Designing a minibinder against a double-stranded DNA binding protein

A leucine juts from a helix on today's target, a double-stranded DNA binding protein. Beside it lies a phenylalanine, and around this greasy patch runs a polar rim rich in positive charge. The sequence we use may be just one domain of the protein.

Here is the target: MKEAKKEKVEFDEAIHGAELQKLIEDSSAQKIKSEGFLQIVKDNVAKAKELGIETKKFNQLLNIYHKGIRERFEDEKTEVVDLYDSIFHK

And here is our starting minibinder, 88 residues long: SPMLEIIQQMRRYAQTEESRRALDRLERAVAEGRPAVEIIRAFEDAVIALLADVDEEEADRLWPYFYAFAYYAQKLYERDERERRRNN

The predicted pose of the binder on its target:
């Protein structure tokens, strides 16, 4: 689904592009905590086991959910690529 | 390459086409020297796929490999950040 909606401040690449680029770069750097990812998954597996859920079943459900998130990300990618090209196109 | 060696160990636990494809993408990213962020994303996908393939005993044997991989991925990320700062 491609739908851009602006309701407050209108984005202007000439004015806001450098700041947006920096926010993207900083946000990307923040996403790199692989250790945090592993710890969260391991803790939730342990919690699911305490609830009586078979570990493999929990992991299968997690995989189904995870794939759904990845598919939504891929669908949104076209909108982001257009904006990226507008901001970083030189 | 320690990351490629760890991938080979994790591959021993892959039981589905999904997990094998996830590991193939991860292995390719490492071998091609892709940015650490791309490698970490591929790693997360592989972890989730592998865990879905295995029972609890097998998962217990996988977890040390997951942590070992994450250690090297973090070192690559730190290297990429140093290189970005030197170039800017």
């Amino acid at each position: 689904m491609k739908e851009a909606k602006k309701e407050k401040v209108e984005f202007d690449e000439a004015i806001h592009g450098a700041e947006l680029q920096k926010l993207i770069e900083d946000s990307s750097a923040q996403k790199i905590k692989s250790e945090g990812f592993l710890q969260i998954v391991k803790d939730n597996v342990a919690k699911a086991k305490e609830l009586g859920i078979e570990t493999k079943k929990f992991n299968q459900l997690l995989n189904i959910y995870h794939k759904g998130i990845r598919e939504r990300f891929e669908d949104e990618k076209t909108e982001v690529v257009d904006l990226y090209d507008s901001i970083f196109h030189k | 390459s320690p990351m490629l060696e760890i991938i080979q160990q994790m591959r021993r636990y892959a039981q589905t086409e999904e997990s094998r494809r996830a590991l193939d993408r991860l292995e390719r990213a490492v071998a091609e020297g892709r940015p650490a962020v791309e490698i970490i994303r591929a790693f997360e996908d592989a972890v989730i796929a592998l865990l879905a393939d295995v029972d609890e005993e097998e998962a217990d044997r996988l977890w040390p490999y997951f942590y070992a991989f994450a250690y090297y991925a973090q070192k690559l990320y730190e290297r990429d950040e140093r290189e970005r700062r030197r170039n800017n």

All the structures and binding outcomes you will meet are computational estimates, and none has been measured.

That leucine is the target's Leu38, and its neighbour is Phe37. The binder covers them with its third and fourth helices. Each candidate makes one edit to the best design so far, which I call the reference.

We begin with A52E. The binder's Ala52, on helix 3, rests against the target's Gln60 and Asn63. The edit leaves us with a weaker predicted binder, and no reliable bound arrangement emerges. Probably a long, charged side chain fits poorly where a methyl group sat.

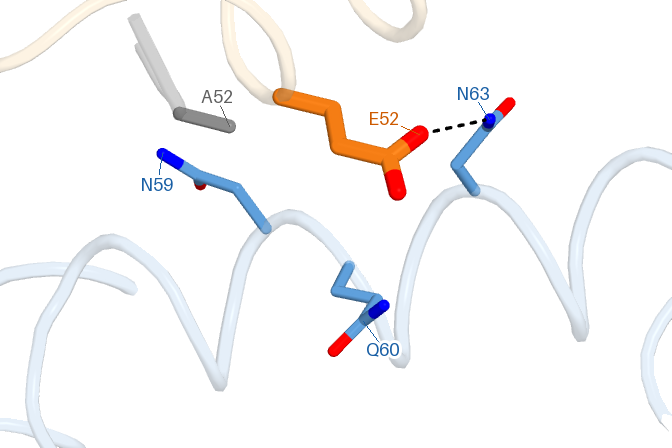
A52E beside target Asn59, Gln60 and Asn63, with the old side chain gray, the new one orange and the target's residues blue. Only one of the repeated predictions is pictured each time, with dashes for its possible hydrogen bonds; the text follows the consensus of the predictions, so the two can differ.

Consider E44G, also on helix 3, where the binder's Glu44 lies against target Phe37 and forms a salt bridge with Arg70. This edit is expected to worsen binding greatly. The candidate cannot be placed on the target with confidence. Glycine removes the side chain and tends to loosen helices, and either effect could be responsible.

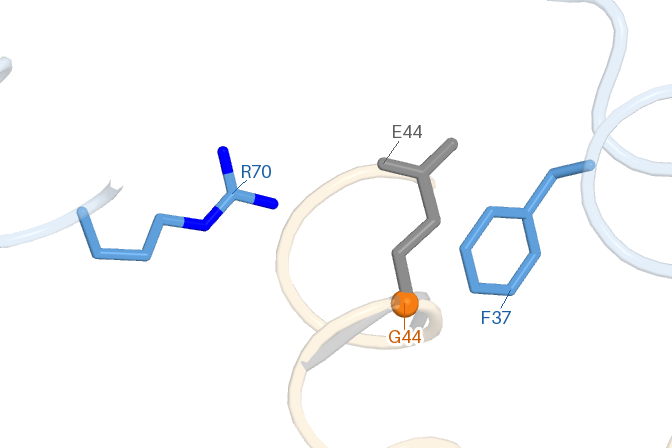
E44G laid onto the reference's pose, with target Phe37 and Arg70.

Next door is F43H. The binder's Phe43 leans on target Leu38. Next to the reference, this candidate is predicted to bind about equally well. The histidine only grazes Leu38, while the binder's Tyr67 gains a hydrogen bond to target Gln39, which may offset the lost packing.

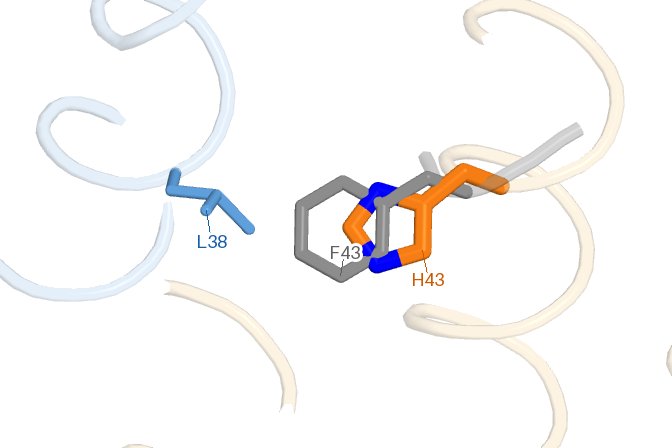
F43H beside target Leu38.

Now we make a change on helix 4, R84A, where the binder's Arg84 forms a salt bridge with target Glu25. The computed outcome is essentially no change. Alanine has no lasting contact with the target, so the bridge seems to be worth little, as is common for charge pairs exposed to water.

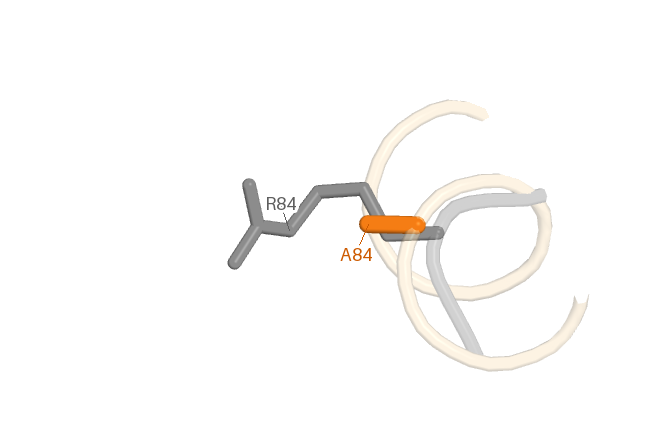
R84A, with the old binder laid onto the new pose and no target residue close enough to draw.

In I48N, we replace a helix 3 isoleucine nestled among the target's Phe37, Leu62, Asn63 and His66. It seems from the modelling that this candidate binds less strongly than the reference. Its position on the target is uncertain. Asparagine would bring a polar amide into a partly greasy hollow, probably without enough hydrogen bonding to repay the loss of water.

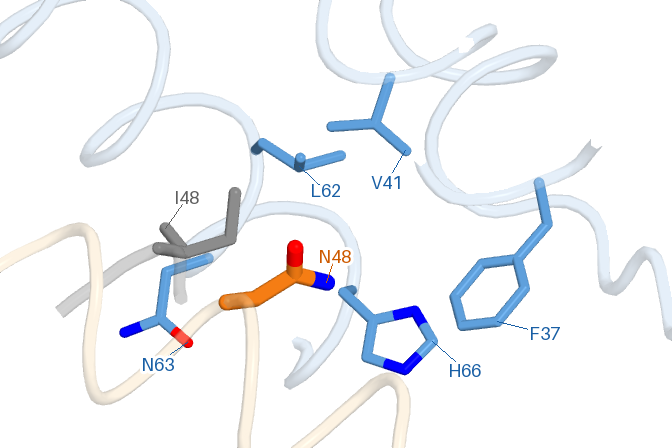
I48N among target Phe37, Val41, Leu62, Asn63 and His66.

E44Y returns us to the binder's Glu44 and its target partners, Phe37 and Arg70. The edit leaves the binder weaker in the prediction, with no trustworthy complex to inspect. Tyrosine is bulky where glycine is tiny, and both fare badly, which suggests that the size and shape of this side chain matter.

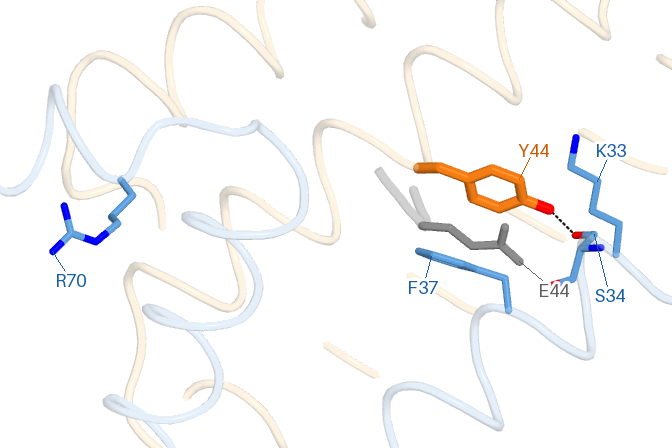
E44Y with target Lys33, Ser34, Phe37 and Arg70.

Consider E38A. This is the binder's own Glu38, on helix 3, and it makes no consistent contact with the target. The edit is expected to leave binding much as it is. Alanine also stays out of contact, and although the binder's Gln74 now touches target Ile32, that appears to add little.

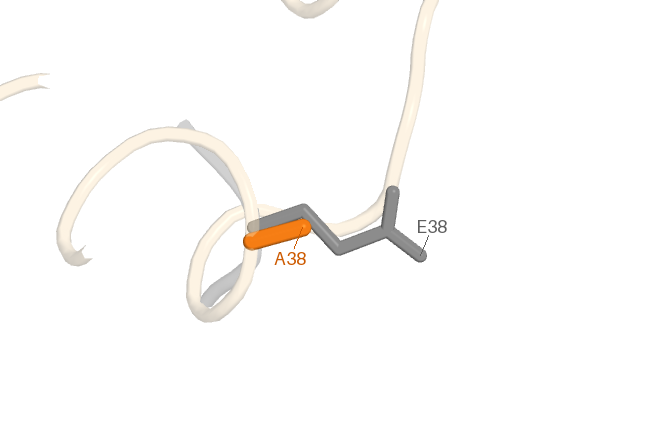
E38A, with no target residue near enough to show.

With F66L we are on helix 4, where the binder's Phe66 presses against target Leu38. Compared with the reference, the candidate is modelled to bind about as well. Leucine still reaches Leu38, though the binder's Arg41 stops resting on target Arg70. In this setting, a smaller hydrophobic side chain seems able to stand in for the ring.

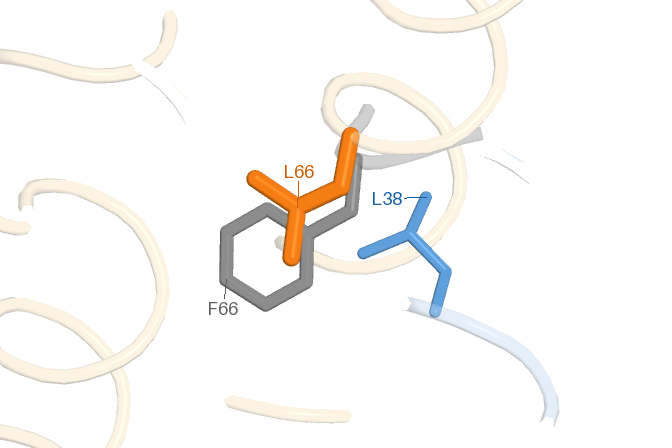
F66L beside target Leu38.

We make another change at the binder's Arg84, the partner of target Glu25, and this time it is R84M. Predicted binding is about the same. Methionine, like alanine, finds no stable contact, which supports the idea that this salt bridge is dispensable.

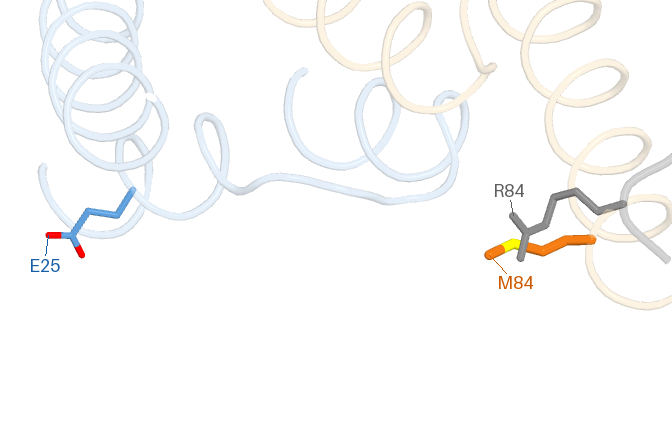
R84M with target Glu25.

Now W63Y. The binder's Trp63, on helix 4, lies across the target's Leu38, Val41 and Lys42. In the calculation, this candidate appears to bind more strongly than the reference. Tyrosine keeps Leu38 and Lys42 but gives up Val41. Farther off, the binder's Arg41 and Glu44 come to touch target Gln30, and Glu44 gains a hydrogen bond to the backbone of target Lys31. Perhaps the smaller ring lets the binder settle closer to that loop. We carry W63Y forward in a new reference.

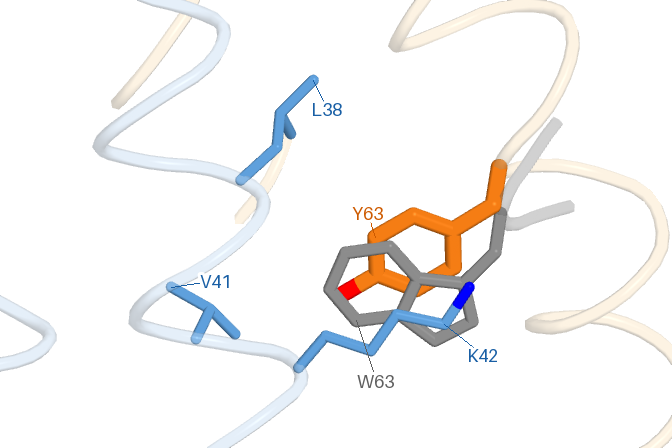
W63Y with target Leu38, Val41 and Lys42.

Q9R takes us to helix 1, where the binder's Gln9 has no regular partner on the target. The edit leaves a roughly equally good predicted binder. Arginine finds no partner either, so the position is probably too remote to matter much.

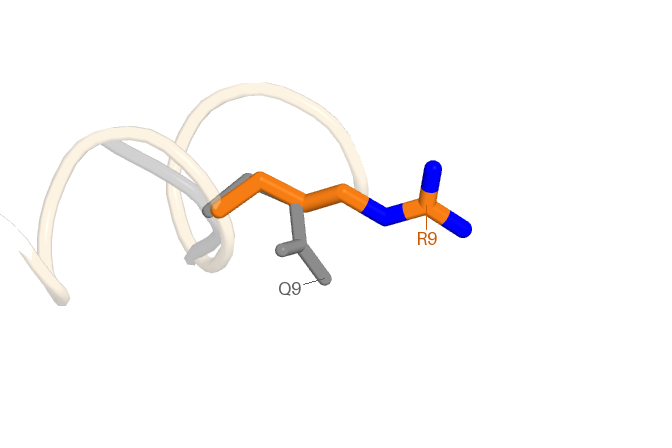
Q9R, with no target residue within drawing range.

Consider Y63V, which replaces the binder's tyrosine lying against target Leu38 and Lys42. It is expected to worsen binding severely, and the model offers no convincing placement. Valine is probably too short to cover the surface that tyrosine or tryptophan covers, and its branching near the backbone is less comfortable in a helix.

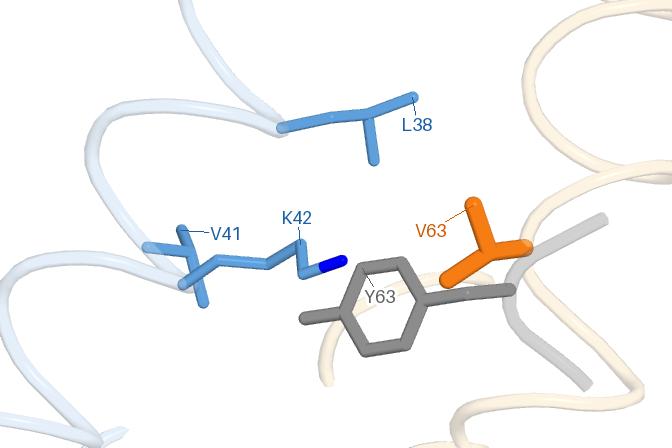
Y63V with target Leu38, Val41 and Lys42.

Back on helix 3 we have D45Q. The binder's Asp45 hydrogen bonds to target His66 and sits against Arg70, forming a salt bridge with it. Beside the reference, this candidate is predicted to bind far worse. We have no dependable structure for it, but glutamine is neutral and longer, so it likely loses the charge pairing and disturbs the hydrogen bond too.

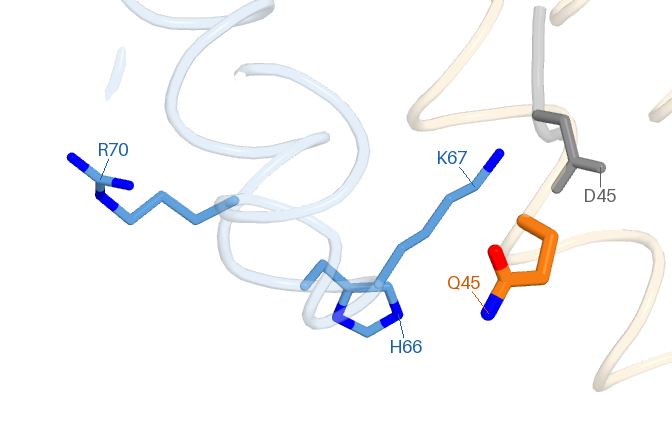
D45Q with target His66, Lys67 and Arg70.

The next change is Y77I, on helix 4, where the binder's Tyr77 touches Ile32 in the target's loop. The computed outcome is a decline. The new isoleucine makes no lasting contact. The binder's Arg41 also parts from target Gln30, and Glu44 loses its bond to the backbone of target Lys31. The tyrosine's reach may help hold this whole loop against the binder.

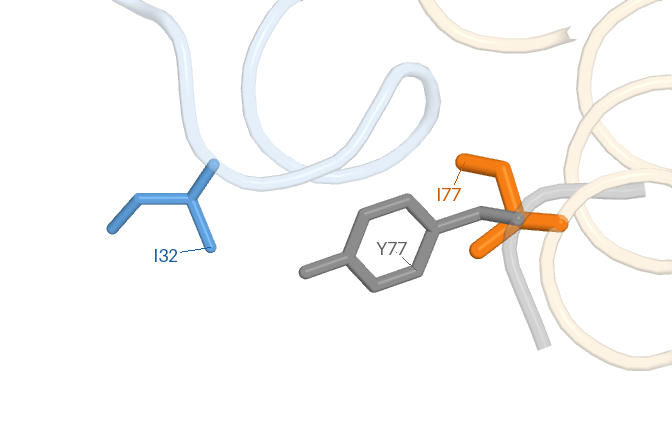
Y77I beside target Ile32.

F66L comes up again, now in the reference carrying Tyr63, with the binder's Phe66 still against target Leu38. This time the prediction suggests weaker binding than the reference, and it leaves the binder's placement unresolved. The same edit is neutral alongside Trp63. Since positions 63 and 66 both cover Leu38, it may be that one can shrink but not both.

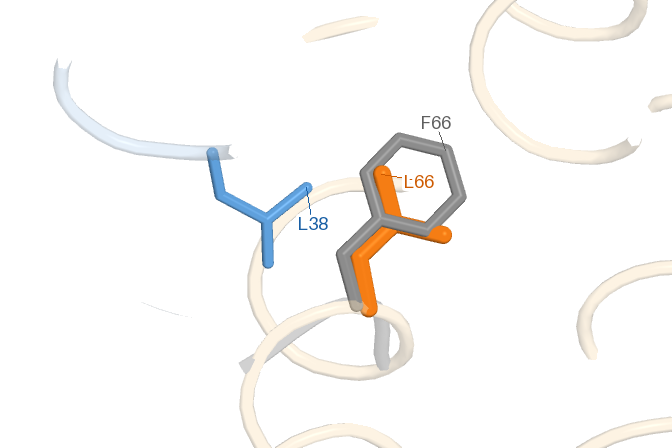
F66L in the Tyr63 design, beside target Leu38.

Now E44Q. In the current reference, the binder's Glu44 touches target Gln30 and Phe37 and hydrogen bonds to the backbone of Lys31. The edit leaves us with a far stronger predicted binder. Glutamine keeps Phe37 and the backbone bond and adds a hydrogen bond to Gln30, while elsewhere the binder's Glu56 loses touch with target Thr55.

Why might that be? The earlier salt bridge to Arg70 is already missing from the reference, so the charge may have little left to offer. Unlike glycine or tyrosine, glutamine preserves glutamate's shape, and its amide is easier to bury and can donate hydrogen bonds as well as accept them. E44Q joins W63Y in the reference.

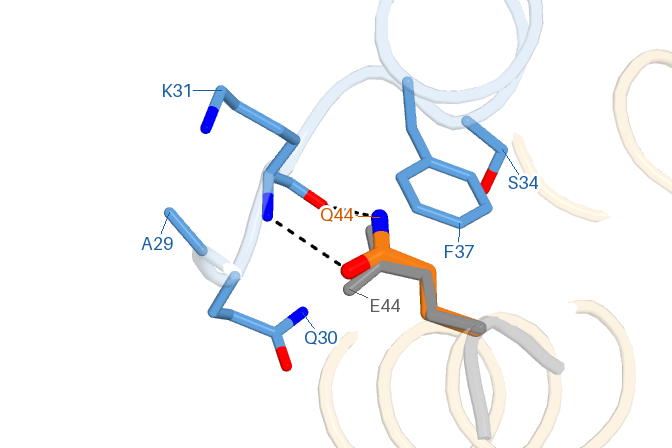
E44Q with target Ala29, Gln30, Lys31, Ser34 and Phe37.

Consider V47E, a turn along helix 3, where the binder's Val47 sits on the target's Phe37 and Leu38. This is expected to worsen binding sharply. No credible bound structure results, most likely because the edit puts a charge over the greasy centre of the site.

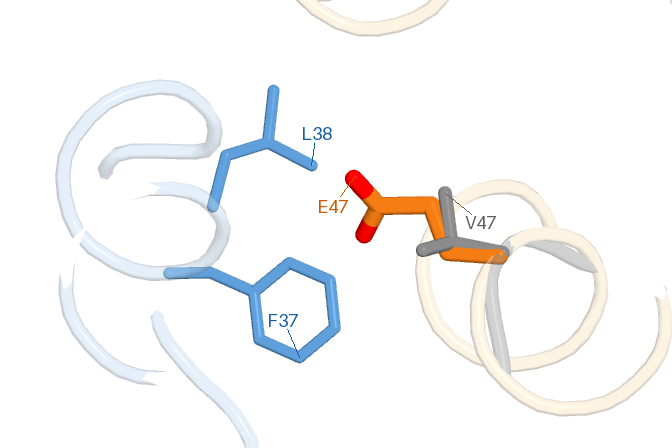
V47E laid onto the reference's pose, with target Phe37 and Leu38.

Y63F removes the hydroxyl from the binder's Tyr63, which lies against target Leu38 and Lys42. Next to the reference, the candidate is computed to bind about equally well. Phenylalanine keeps both partners, and the binder's Tyr67 now also touches Lys42. So a single aromatic ring seems to be what suits this position, with or without the hydroxyl. The reference keeps its tyrosine.

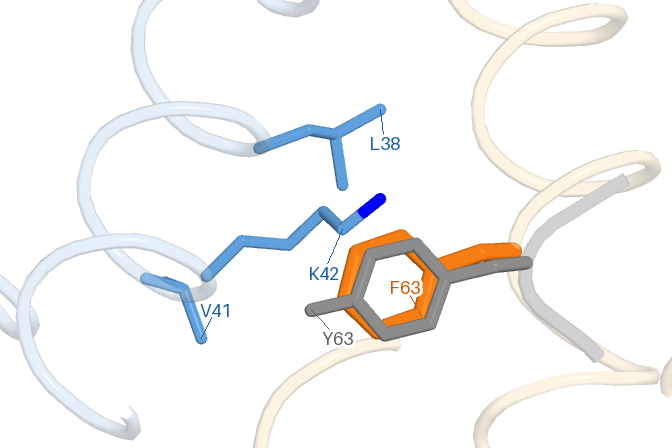
Y63F with target Leu38, Val41 and Lys42.

Our best design, then, carries W63Y and E44Q. Its interface is modelled with confidence, and it is predicted to bind far better than the starting design.

Here is its sequence: SPMLEIIQQMRRYAQTEESRRALDRLERAVAEGRPAVEIIRAFQDAVIALLADVDEEEADRLYPYFYAFAYYAQKLYERDERERRRNN

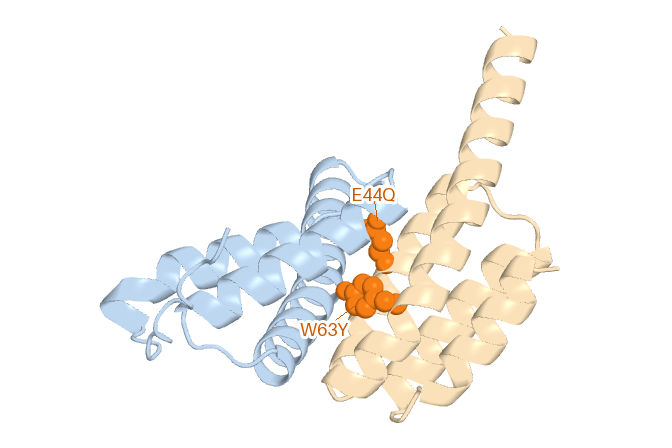
The whole final complex, with the target pale blue, the binder pale orange and the side chains that differ from the start as orange spheres.

So what does this target want from a binder? At the centre, the predictions favor hydrophobic cover for the target's Phe37 and Leu38, supplied by the binder's Val47 and Ile48, a tyrosine or phenylalanine at 63, and Phe66 kept alongside that smaller ring. Around the centre, they favor the binder's Gln44 for hydrogen bonds to the target loop, Tyr77 to reach that loop's Ile32, and a negatively charged Asp45 facing target His66 and Arg70.

The predictions are indifferent to the edits tried at binder positions 9, 38, 43 and 84. They go against glutamate at 47 or in place of the small Ala52, asparagine at 48, glycine or tyrosine at 44, glutamine at 45, and short branched side chains at 63 or 77. And as position 66 shows, an edit that looks harmless in one design deserves another look once its neighbours change.